Some protein surfaces offer a binder one kind of chemistry. This one offers two, side by side. Along one stretch of helix, arginines and a histidine present positive charge; close by lies a patch of tryptophan, tyrosine, phenylalanine and leucine. A good partner has to place acids against the first and fitted, mostly uncharged surface against the second, without letting either spoil the other.

The target is cytochrome c oxidase assembly factor 6 homolog from the fungus Coemansia, and the binder is a nanobody, a single antibody domain that reaches out with three loops, CDR1 to CDR3. No measured affinities support what follows: the structures and the binding outcomes are all computed. Residues are numbered sequentially along each chain.

Target sequence: MSEKTPIPSREERQQCHLARDAYLACLDKSGIDDPSKAGAACDGLRQKVFGTCPESWATYFLQLRAMQKKKERDMEQTAKRLGH

Starting nanobody: QVQLVESGGGSVQAGGSLRLSCAASGNTYGLTIMGWFRQGPGKEREGVASINTYSGSTYYTDSVKGRFTISQDNAKNTIYLQMNSLKPEDTAMYFCAGAEGPYVDPGNDESYDYWGRGTQVTVSS

The two are predicted to dock like this:
């Protein structure tokens, strides 16, 4: 088989993005910023992400969310210090 | 999902300049690549320029190198296309496009997940 895997089709990417969004929404509803600390919450949706997305894509999206959540926490801490 | 909204199109004479903007809204954290495609009368849509939102690396099709500059404002989730030295052959509907994922072929429209409705650029001689 070729070592170079083509980019997933538009349909495959759409399904991956839907699975990602469902999992990330579950984490948000559960108040979980760091998925590695989620415990058993949202496990089924996590499994769907890794079953639907290429592994590198799933990992990438989780890393981006972690970065976004850190930025949001930093902005909240700045607002508290300014007394608002 | 992500919405892309272009602005800045219009009519100019050859040699003129225009600056296009594309603002992304919605769940934009996963947008790795944003860029511009164009479709002229009777032509297939072609990639013009793109930018990797993380590395800042850019792509340009040969016919616009040295005349067009793509840039970004990450705080606003917005990209720009500065178009200088415009020619009548640059006349086209210009579309903003965006893609999510760690790998995107910047000149291939099949790699892009989101598309704006387009903004017309008309260059008269």
């Amino acid at each position: 088989m070729s070592e170079k895997t083509p980019i997933p089709s538009r349909e495959e990417r759409q399904q991956c993005h839907l699975a990602r969004d469902a999992y990330l929404a579950c984490l948000d509803k559960s108040g979980i910023d760091d998925p590695s600390k989620a415990g058993a919450a949202c496990d089924g949706l996590r499994q769907k992400v890794f079953g639907t997305c290429p592994e590198s894509w799933a990992t990438y999206f989780l890393q981006l969310r972690a970065m976004q959540k850190k930025k949001e926490r930093d902005m909240e801490q700045t607002a508290k210090r300014l007394g608002h | 999902q992500v919405q892309l909204v272009e602005s800045g199109g219009g009519s100019v004479q050859a040699g003129g300049s225009l600056r296009l903007s594309c603002a992304a809204s919605g769940n934009t954290y996963g947008l790795t690549i944003m860029g511009w495609f164009r479709q002229g009368p009777g032509k297939e849509r072609e990639g013009v320029a793109s930018i990797n939102t993380y590395s800042g690396s850019t792509y340009y099709t040969d016919s616009v190198k040295g005349r067009f500059t793509i840039s970004q404002d990450n705080a606003k989730n917005t990209i720009y296309l500065q178009m200088n030295s415009l020619k009548p052959e640059d006349t086209a509907m210009y579309f903003c496009a965006g893609a999510e994922g760690p790998y995107v072929d910047p000149g291939n429209d099949e790699s892009y997940d989101y598309w704006g409705r387009g903004t017309q650029v008309t260059v008269s001689s």

In the starting model, CDR3 does most of the work. Its Glu100, Glu110 and Asp113 form salt bridges with the target's Arg20, Arg10 and Arg13, while Pro102 rests on Trp57 and Tyr60. From CDR1 and CDR2, Tyr29 and Tyr54 cover Leu64. Each step below changes the best design so far, the incumbent.

The first step changes four CDR3 residues: E100M, P102T, Y103F and S111T. Glu100 lies against His17 and pairs with Arg20, Pro102 covers Trp57 and Tyr60, Tyr103 sits on Ile7, and Ser111 only grazes Ile7 and Arg13. Is this variant expected to keep, gain or lose binding to the target? It is likely to lose a great deal, so the incumbent stays. The model offers no trustworthy pose to read new contacts from. Methionine cannot replace glutamate's charge opposite Arg20, which may contribute, but the four mutations cannot be separated.

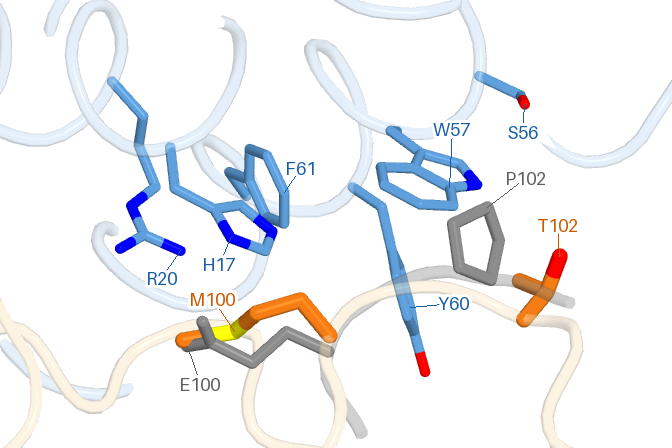
E100M and P102T beside the target's His17, Arg20, Trp57 and Tyr60, with the old side chains gray, the new ones orange and the target's residues blue. The close-ups each come from a single predicted structure, whose polar contacts are dashed; the text goes by what most predictions agree on, which may be fewer bonds.

Asp113, near the end of CDR3, makes a salt bridge with Arg13 and lies against His17. In the computational model, does D113H tighten or loosen the complex? It loosens it severely, and the mutation is dropped. No reliable pose emerges for His113. The likely reason is charge: histidine lacks aspartate's negative charge, and the neighbors here are an arginine and another histidine.

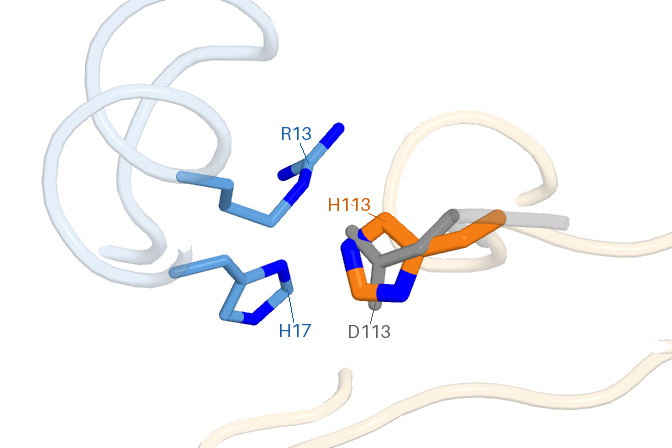
D113H next to the target's Arg13 and His17.

Thr32 in CDR1 is a small residue with one clear job, a hydrogen bond to Tyr60. Suppose T32Y were present. Would this nanobody become a poorer binder? Yes, a much poorer one by prediction, and Thr32 is retained. Tyrosine also has a hydroxyl, so polarity alone does not explain the loss; its much larger side chain may simply not fit here. With the new pose uncertain, that remains a guess.

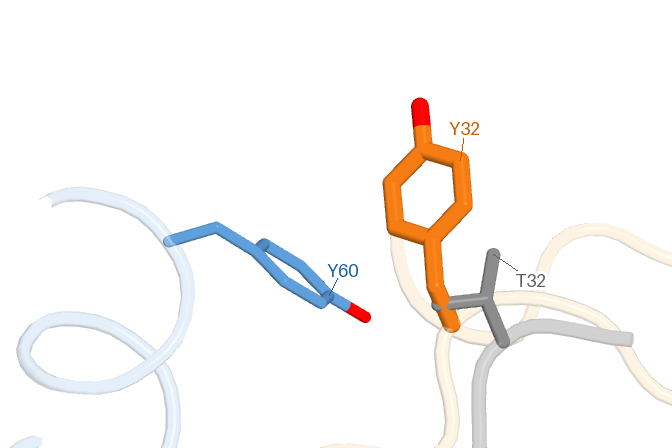
T32Y facing the target's Tyr60.

The next step joins G30D and T32F in CDR1 with D113F and Y114Q in CDR3. Gly30 just brushes Leu64, Thr32 hydrogen-bonds to Tyr60, Asp113 pairs with Arg13 and packs against His17, and Tyr114 touches His17 lightly. Would the combination keep, gain or lose binding? The prediction is a large loss, and the incumbent is unchanged. The new contacts cannot be read with any confidence. D113F removes a negative charge facing Arg13, a plausible part of the problem, though not one this step isolates.

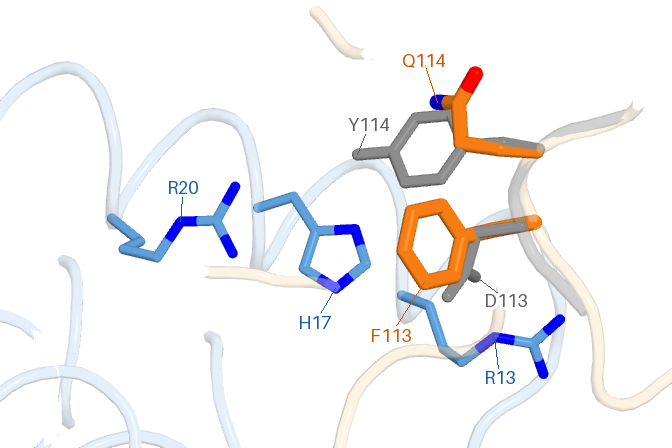
D113F and Y114Q, laid onto the earlier design's pose, near the target's Arg13, His17 and Arg20.

Pro102 sits against two aromatic residues, Trp57 and Tyr60. Does P102I, which swaps one greasy side chain for another, tighten or loosen the modelled complex? It loosens it, plainly though not drastically, and proline is kept. The model is unsure where Ile102 goes. Since isoleucine is also hydrophobic, greasiness alone seems not to be enough; proline's compact, rigid ring may suit the spot better.

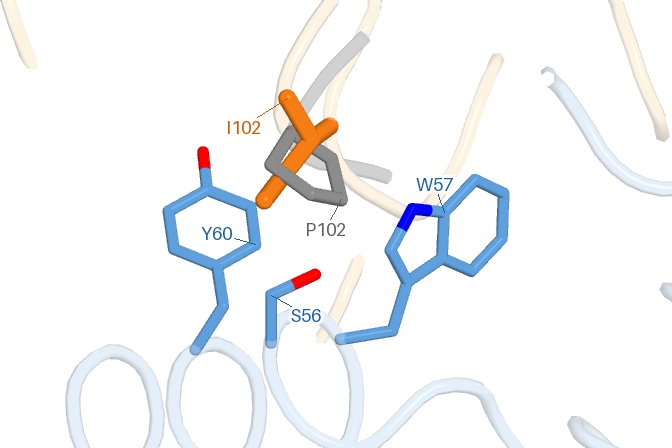
P102I against the target's Trp57 and Tyr60.

Now suppose four mutations arrived together: T32L in CDR1, with G101M, P102W and Y103L in CDR3. They replace Thr32's hydrogen bond to Tyr60, Gly101's light touch on Trp57, Tyr60 and Phe61, Pro102's packing on Trp57 and Tyr60, and Tyr103's packing on Ile7. Would the result be a poorer binder? Yes, much poorer according to the model, and none of the four is carried forward. No dependable pose survives. Two bulky side chains at neighboring positions, 101 and 102, may be too much to accommodate, but the blame cannot be assigned.

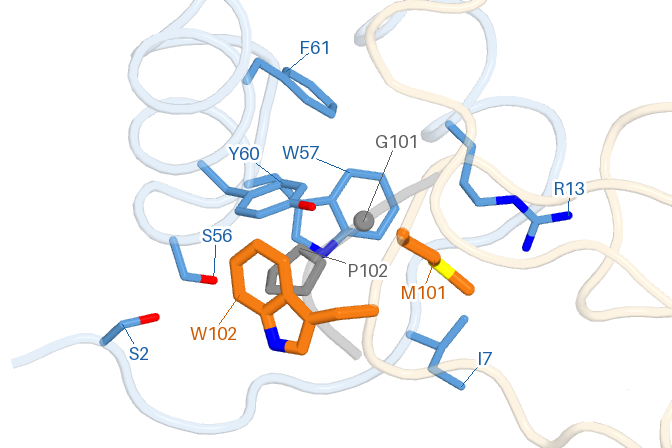
G101M and P102W near the target's Ile7, Trp57, Tyr60 and Phe61.

Gly101 has no side chain, yet it lies close to Trp57, Tyr60 and Phe61. Is the single mutation G101W expected to keep, gain or lose binding? It is likely to lose much of it, so glycine remains. An aromatic residue might look at home among aromatics, but the model cannot place this one convincingly. The simplest inference is size: the largest natural side chain is being put where there was none.

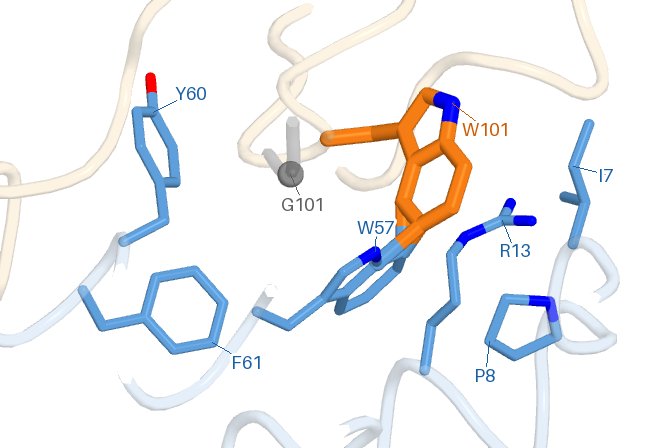
G101W among the target's Trp57, Tyr60 and Phe61.

Another four-part step pairs Y29E in CDR1 with Y103F, S111N and Y112T in CDR3. Tyr29 packs on Leu24 and Leu64, Tyr103 on Ile7, while Ser111 and Tyr112 make only slight contact, the first with Ile7 and Arg13, the second with Arg10 and Arg13. Does the set tighten or loosen the complex in the model? It loosens it greatly, leaving the incumbent in place. The new arrangement is unresolved. Y29E puts a charge where an aromatic ring had covered two leucines, a likely cost, but three other mutations came with it.

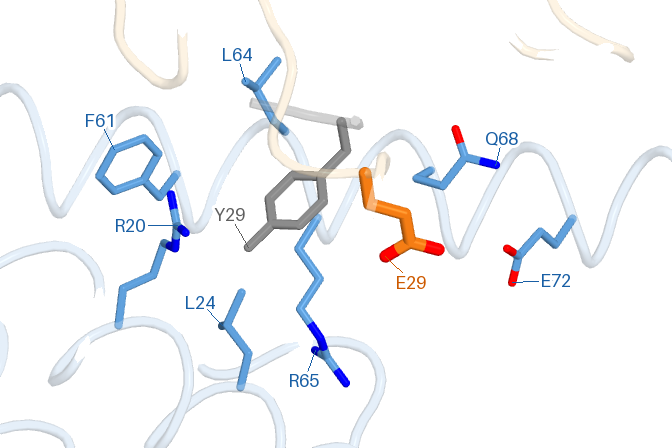
Y29E near the target's Leu24 and Leu64.

Back to Pro102, on its perch over Trp57 and Tyr60. Suppose P102D were present. Would binding be poorer? Yes, and by a wide margin in the prediction; proline stays. Asp102 has no pose worth interpreting. Aspartate is charged and water-loving, so it probably gives up the hydrophobic cover that proline provides over these two aromatics.

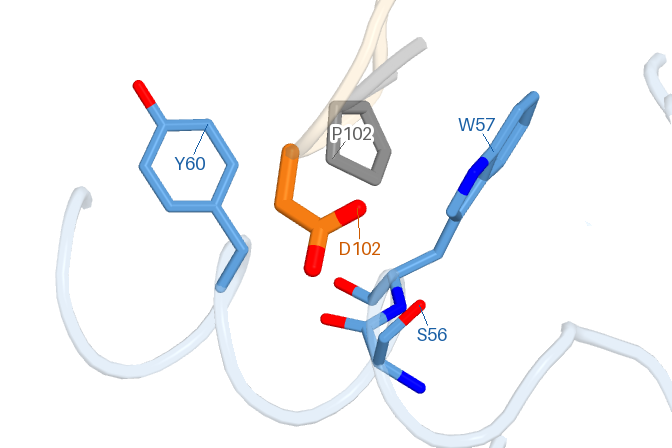
P102D over the target's Trp57 and Tyr60.

Gly30 in CDR1 makes only marginal contact with Leu64. Is the G30T variant expected to keep, gain or lose binding? It is likely to gain binding, and it becomes the new incumbent. Thr30 touches Arg20 as well as Leu64, though both contacts are slight. A small side chain adds a little surface where glycine had none, but such modest contacts only partly account for the improvement.

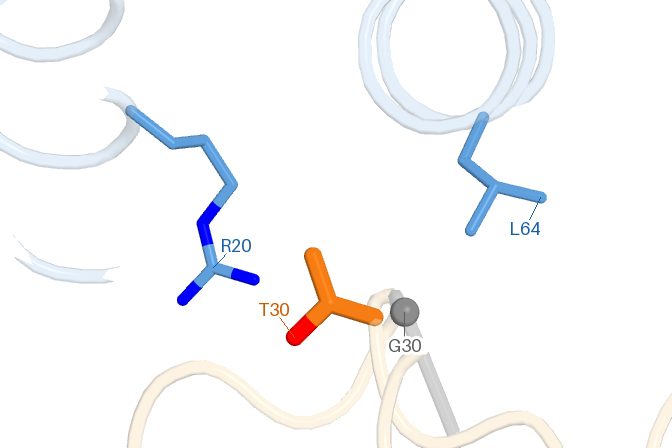
G30T beside the target's Arg20 and Leu64.

From this incumbent, the next step makes T30R in CDR1, Y54V in CDR2, and P102G and D105S in CDR3. Thr30 skims Arg20 and Leu64, Tyr54 packs on Leu64 and Met67, Pro102 covers Trp57 and Tyr60, and Asp105 hardly reaches Ile7. Does the modelled complex become tighter or looser? Far looser, and the incumbent holds. The variant's contacts are too uncertain to describe. T30R brings positive charge toward Arg20, where repulsion is plausible, but the other three mutations may matter as much or more.

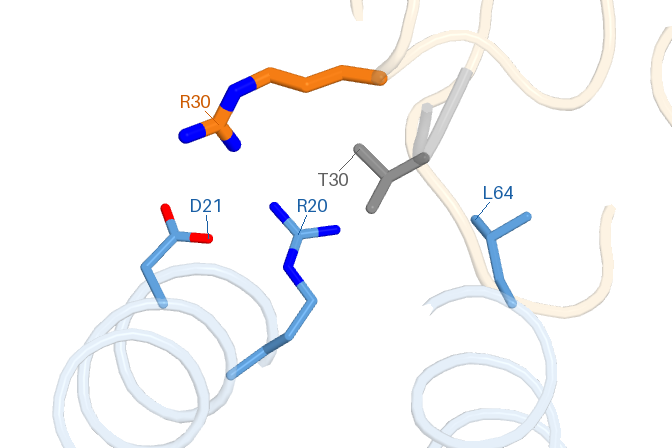
T30R near the target's Arg20 and Leu64.

Thr32 still has its hydrogen bond to Tyr60. Suppose T32R were added alone. Would this be a poorer binder? Yes, a far poorer one by computation, and the mutation is not kept. No firm position for Arg32 emerges. Arginine is longer than threonine and positively charged, and on a target already rich in arginine either property could hurt in this background.

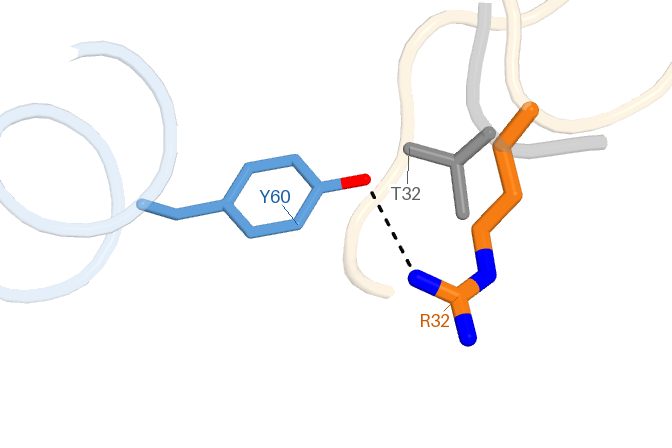
T32R facing the target's Tyr60.

What of a step that alters several polar contacts at once: Y54L in CDR2, with E100Q, E110D and D113Q in CDR3? Tyr54 lies on Leu64 and Met67. Glu100 hydrogen-bonds to His17, packs on it and Phe61, and forms a salt bridge with Arg20. Glu110 pairs with Arg10, its backbone also bonding to Arg13, and Asp113 pairs with Arg13. Is binding kept, gained or lost? Largely lost, the model predicts, so all four are discarded. No clear pose replaces the old one. Two of the mutations turn acids into neutral amides opposite arginines, which probably weakens the attraction, though their individual shares are unknown.

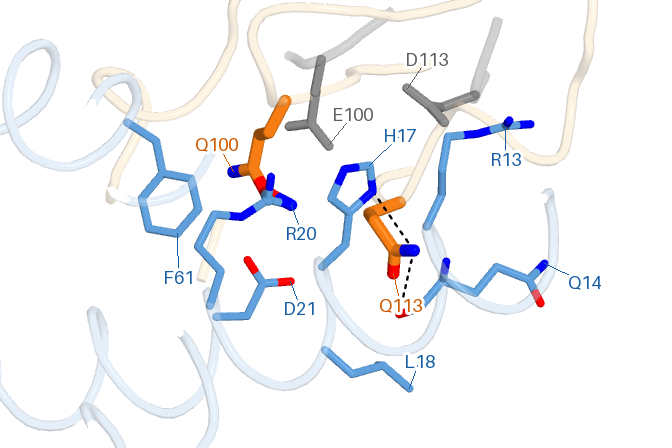
E100Q and D113Q near the target's Arg13, His17, Arg20 and Phe61.

Asp105, in CDR3, scarcely meets Ile7. In the model, does D105Y tighten or loosen the complex? It tightens it, and Tyr105 joins the incumbent. The new side chain packs on Ile7 and hydrogen-bonds to its backbone. Nearby, Tyr103 now also packs on Lys4, and the backbone of Tyr112 bonds to Arg13, while Glu100 loses its packing on Phe61. A larger side chain, both aromatic and polar, plausibly makes more of Ile7 than a short acid did.

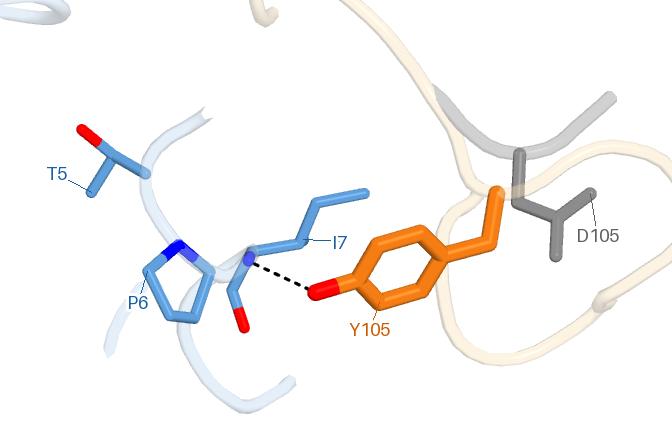
D105Y beside the target's Thr5, Pro6 and Ile7.

Gly101 keeps its place close to Trp57, Tyr60 and Phe61. Suppose G101L were present, a smaller addition than tryptophan. Would the design bind less well? Yes, much less well by prediction, and glycine is retained. The model does not settle on a position for Leu101. Leucine is hydrophobic and so are its neighbors, so the more likely obstacle is again a lack of room for a side chain.

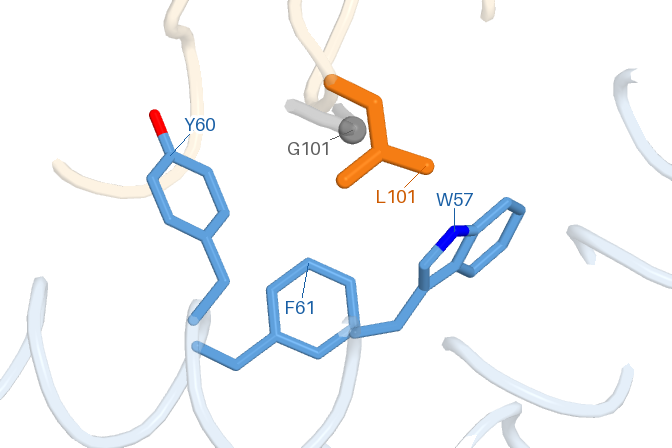
G101L near the target's Trp57, Tyr60 and Phe61.

Tyr103 now packs on Lys4 and Ile7, and its side chain hydrogen-bonds to the backbone of Thr5. Is Y103D expected to keep, gain or lose binding? It is likely to lose some, a plain drop rather than a collapse, and Tyr103 stays. Here the pose can be read: Asp103 packs on Ile7 and Trp57 and hydrogen-bonds to Trp57, but the contacts with Lys4 and Thr5 are gone, as is Tyr105's bond to the backbone of Ile7. The smaller side chain seems to give up more than it gains.

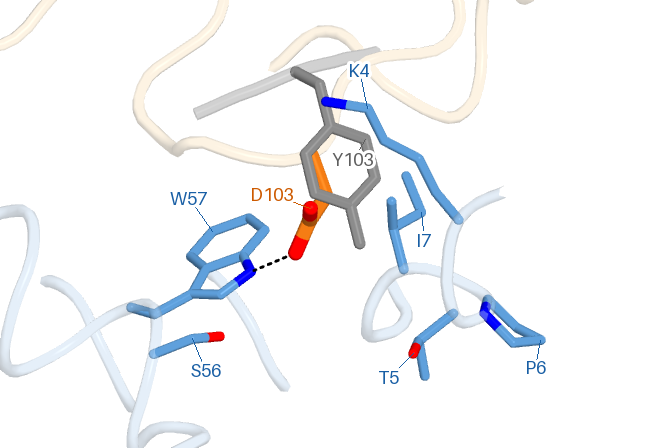
Y103D near the target's Lys4, Thr5, Ile7 and Trp57.

The following step combines Y29F and T32D in CDR1 with P102S and D113Y in CDR3. Tyr29 now covers Leu64, Arg65 and Gln68; Thr32 both packs on and hydrogen-bonds to Tyr60; Pro102 sits on Trp57 and Tyr60; Asp113 pairs with Arg13. Does the complex tighten or loosen in the model? It loosens dramatically, and the incumbent is untouched. The pose is not dependable. D113Y gives up the negative charge opposite Arg13, a reasonable suspect among four.

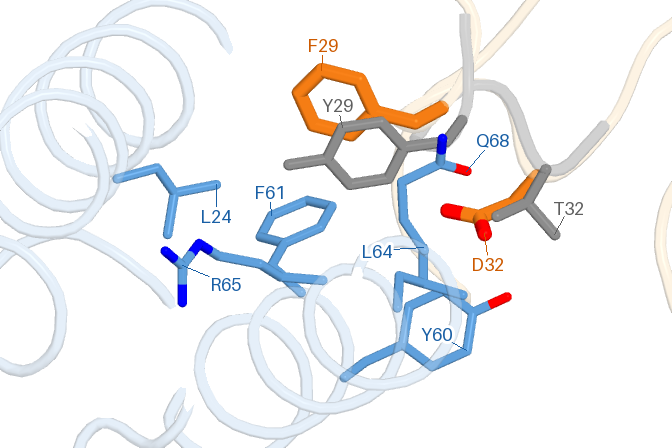
Y29F and T32D, laid onto the earlier design's pose, near the target's Tyr60, Leu64, Arg65 and Gln68.

Suppose T32R came together with Y103D, Y105D and D109P, the last three in CDR3. Thr32 packs on and bonds to Tyr60, Tyr103 holds Lys4, Ile7 and the backbone of Thr5, Tyr105 packs on Ile7 and bonds to its backbone, and Asp109 barely meets Arg10. Y105D also restores the starting residue. Would this be a poorer binder? No, a better one, the model predicts, and the whole set is carried forward. Arg32 now packs on Leu64, as does Thr30, while Tyr54 packs on Tyr60 and hydrogen-bonds to Gln63. Asp103, Asp105 and Pro109 make only faint contact. The gains around Leu64 may outweigh the losses near Ile7, but the contacts do not show which mutation matters most.

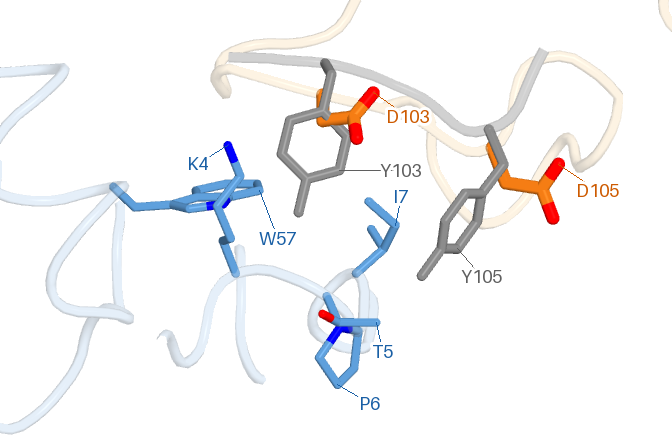
Y103D and Y105D near the target's Lys4, Thr5, Ile7 and Trp57.

Tyr54, in CDR2, now packs on Tyr60 and Leu64 and hydrogen-bonds to Gln63. Is Y54V expected to keep, gain or lose binding? It is likely to lose much of it, and tyrosine stays. Val54 makes no lasting contact with the target. Arg32 shifts from Leu64 to Tyr60, Thr30 also leaves Leu64, and a new hydrogen bond from Asp103 to Trp57 does not make up the difference. Valine is small and has no hydroxyl, so it can offer neither the broad aromatic surface nor the hydrogen bond.

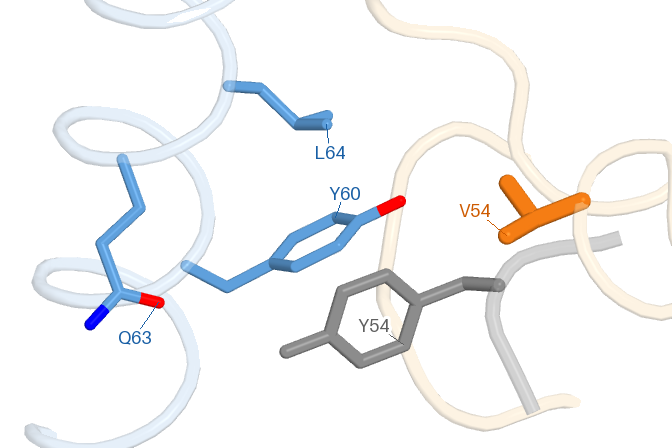
Y54V near the target's Tyr60, Gln63 and Leu64.

The best design overall is therefore the incumbent that entered that last step. It differs from the starting nanobody by G30T, T32R, Y103D and D109P, and it is predicted to bind far better.

Final nanobody: QVQLVESGGGSVQAGGSLRLSCAASGNTYTLRIMGWFRQGPGKEREGVASINTYSGSTYYTDSVKGRFTISQDNAKNTIYLQMNSLKPEDTAMYFCAGAEGPDVDPGNPESYDYWGRGTQVTVSS

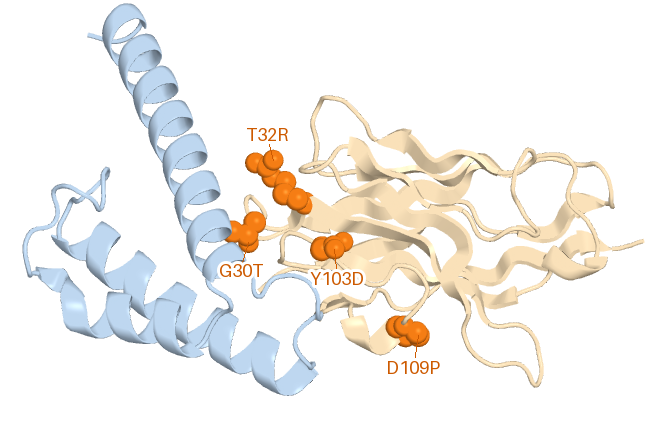
The whole final complex, with the target pale blue, the nanobody pale orange and the side chains that differ from the start shown as orange spheres.

What does this target want from a binder? Against the basic helix, the predictions favor acids in CDR3: Glu100 for Arg20, Glu110 for Arg10 and Asp113 for Arg13. The case is firmest for Asp113, where histidine alone brings a large predicted loss; the two glutamates were replaced only in company.

Against the aromatic patch, they favor a close fit over sheer bulk. Gly101 is best left without a side chain, since leucine and tryptophan each fail badly on their own, and its backbone hydrogen-bonds to Tyr60 in the final model. Pro102 suits Trp57 and Tyr60 better than isoleucine, and much better than aspartate.

Around Leu64, a large aromatic side chain that can also hydrogen-bond is favored at position 54, where valine alone costs a great deal. Tyr29 lies on the same patch, but it was never tested alone. At position 30, a small threonine improves on glycine.

Other positions depend on their surroundings. Arg32 is harmful alone yet part of the best design, and Asp103 follows the same pattern in a different background. Tyr105 helps when introduced alone, yet the best design has aspartate there. Pro109 was seen only in the winning combination, so its own effect is unknown. The predictions therefore favor keeping the CDR3 acids, Gly101, Pro102 and Tyr54, avoiding bulk at 101 and charge at 102, and testing changes at 32, 103 and 105 together as well as singly.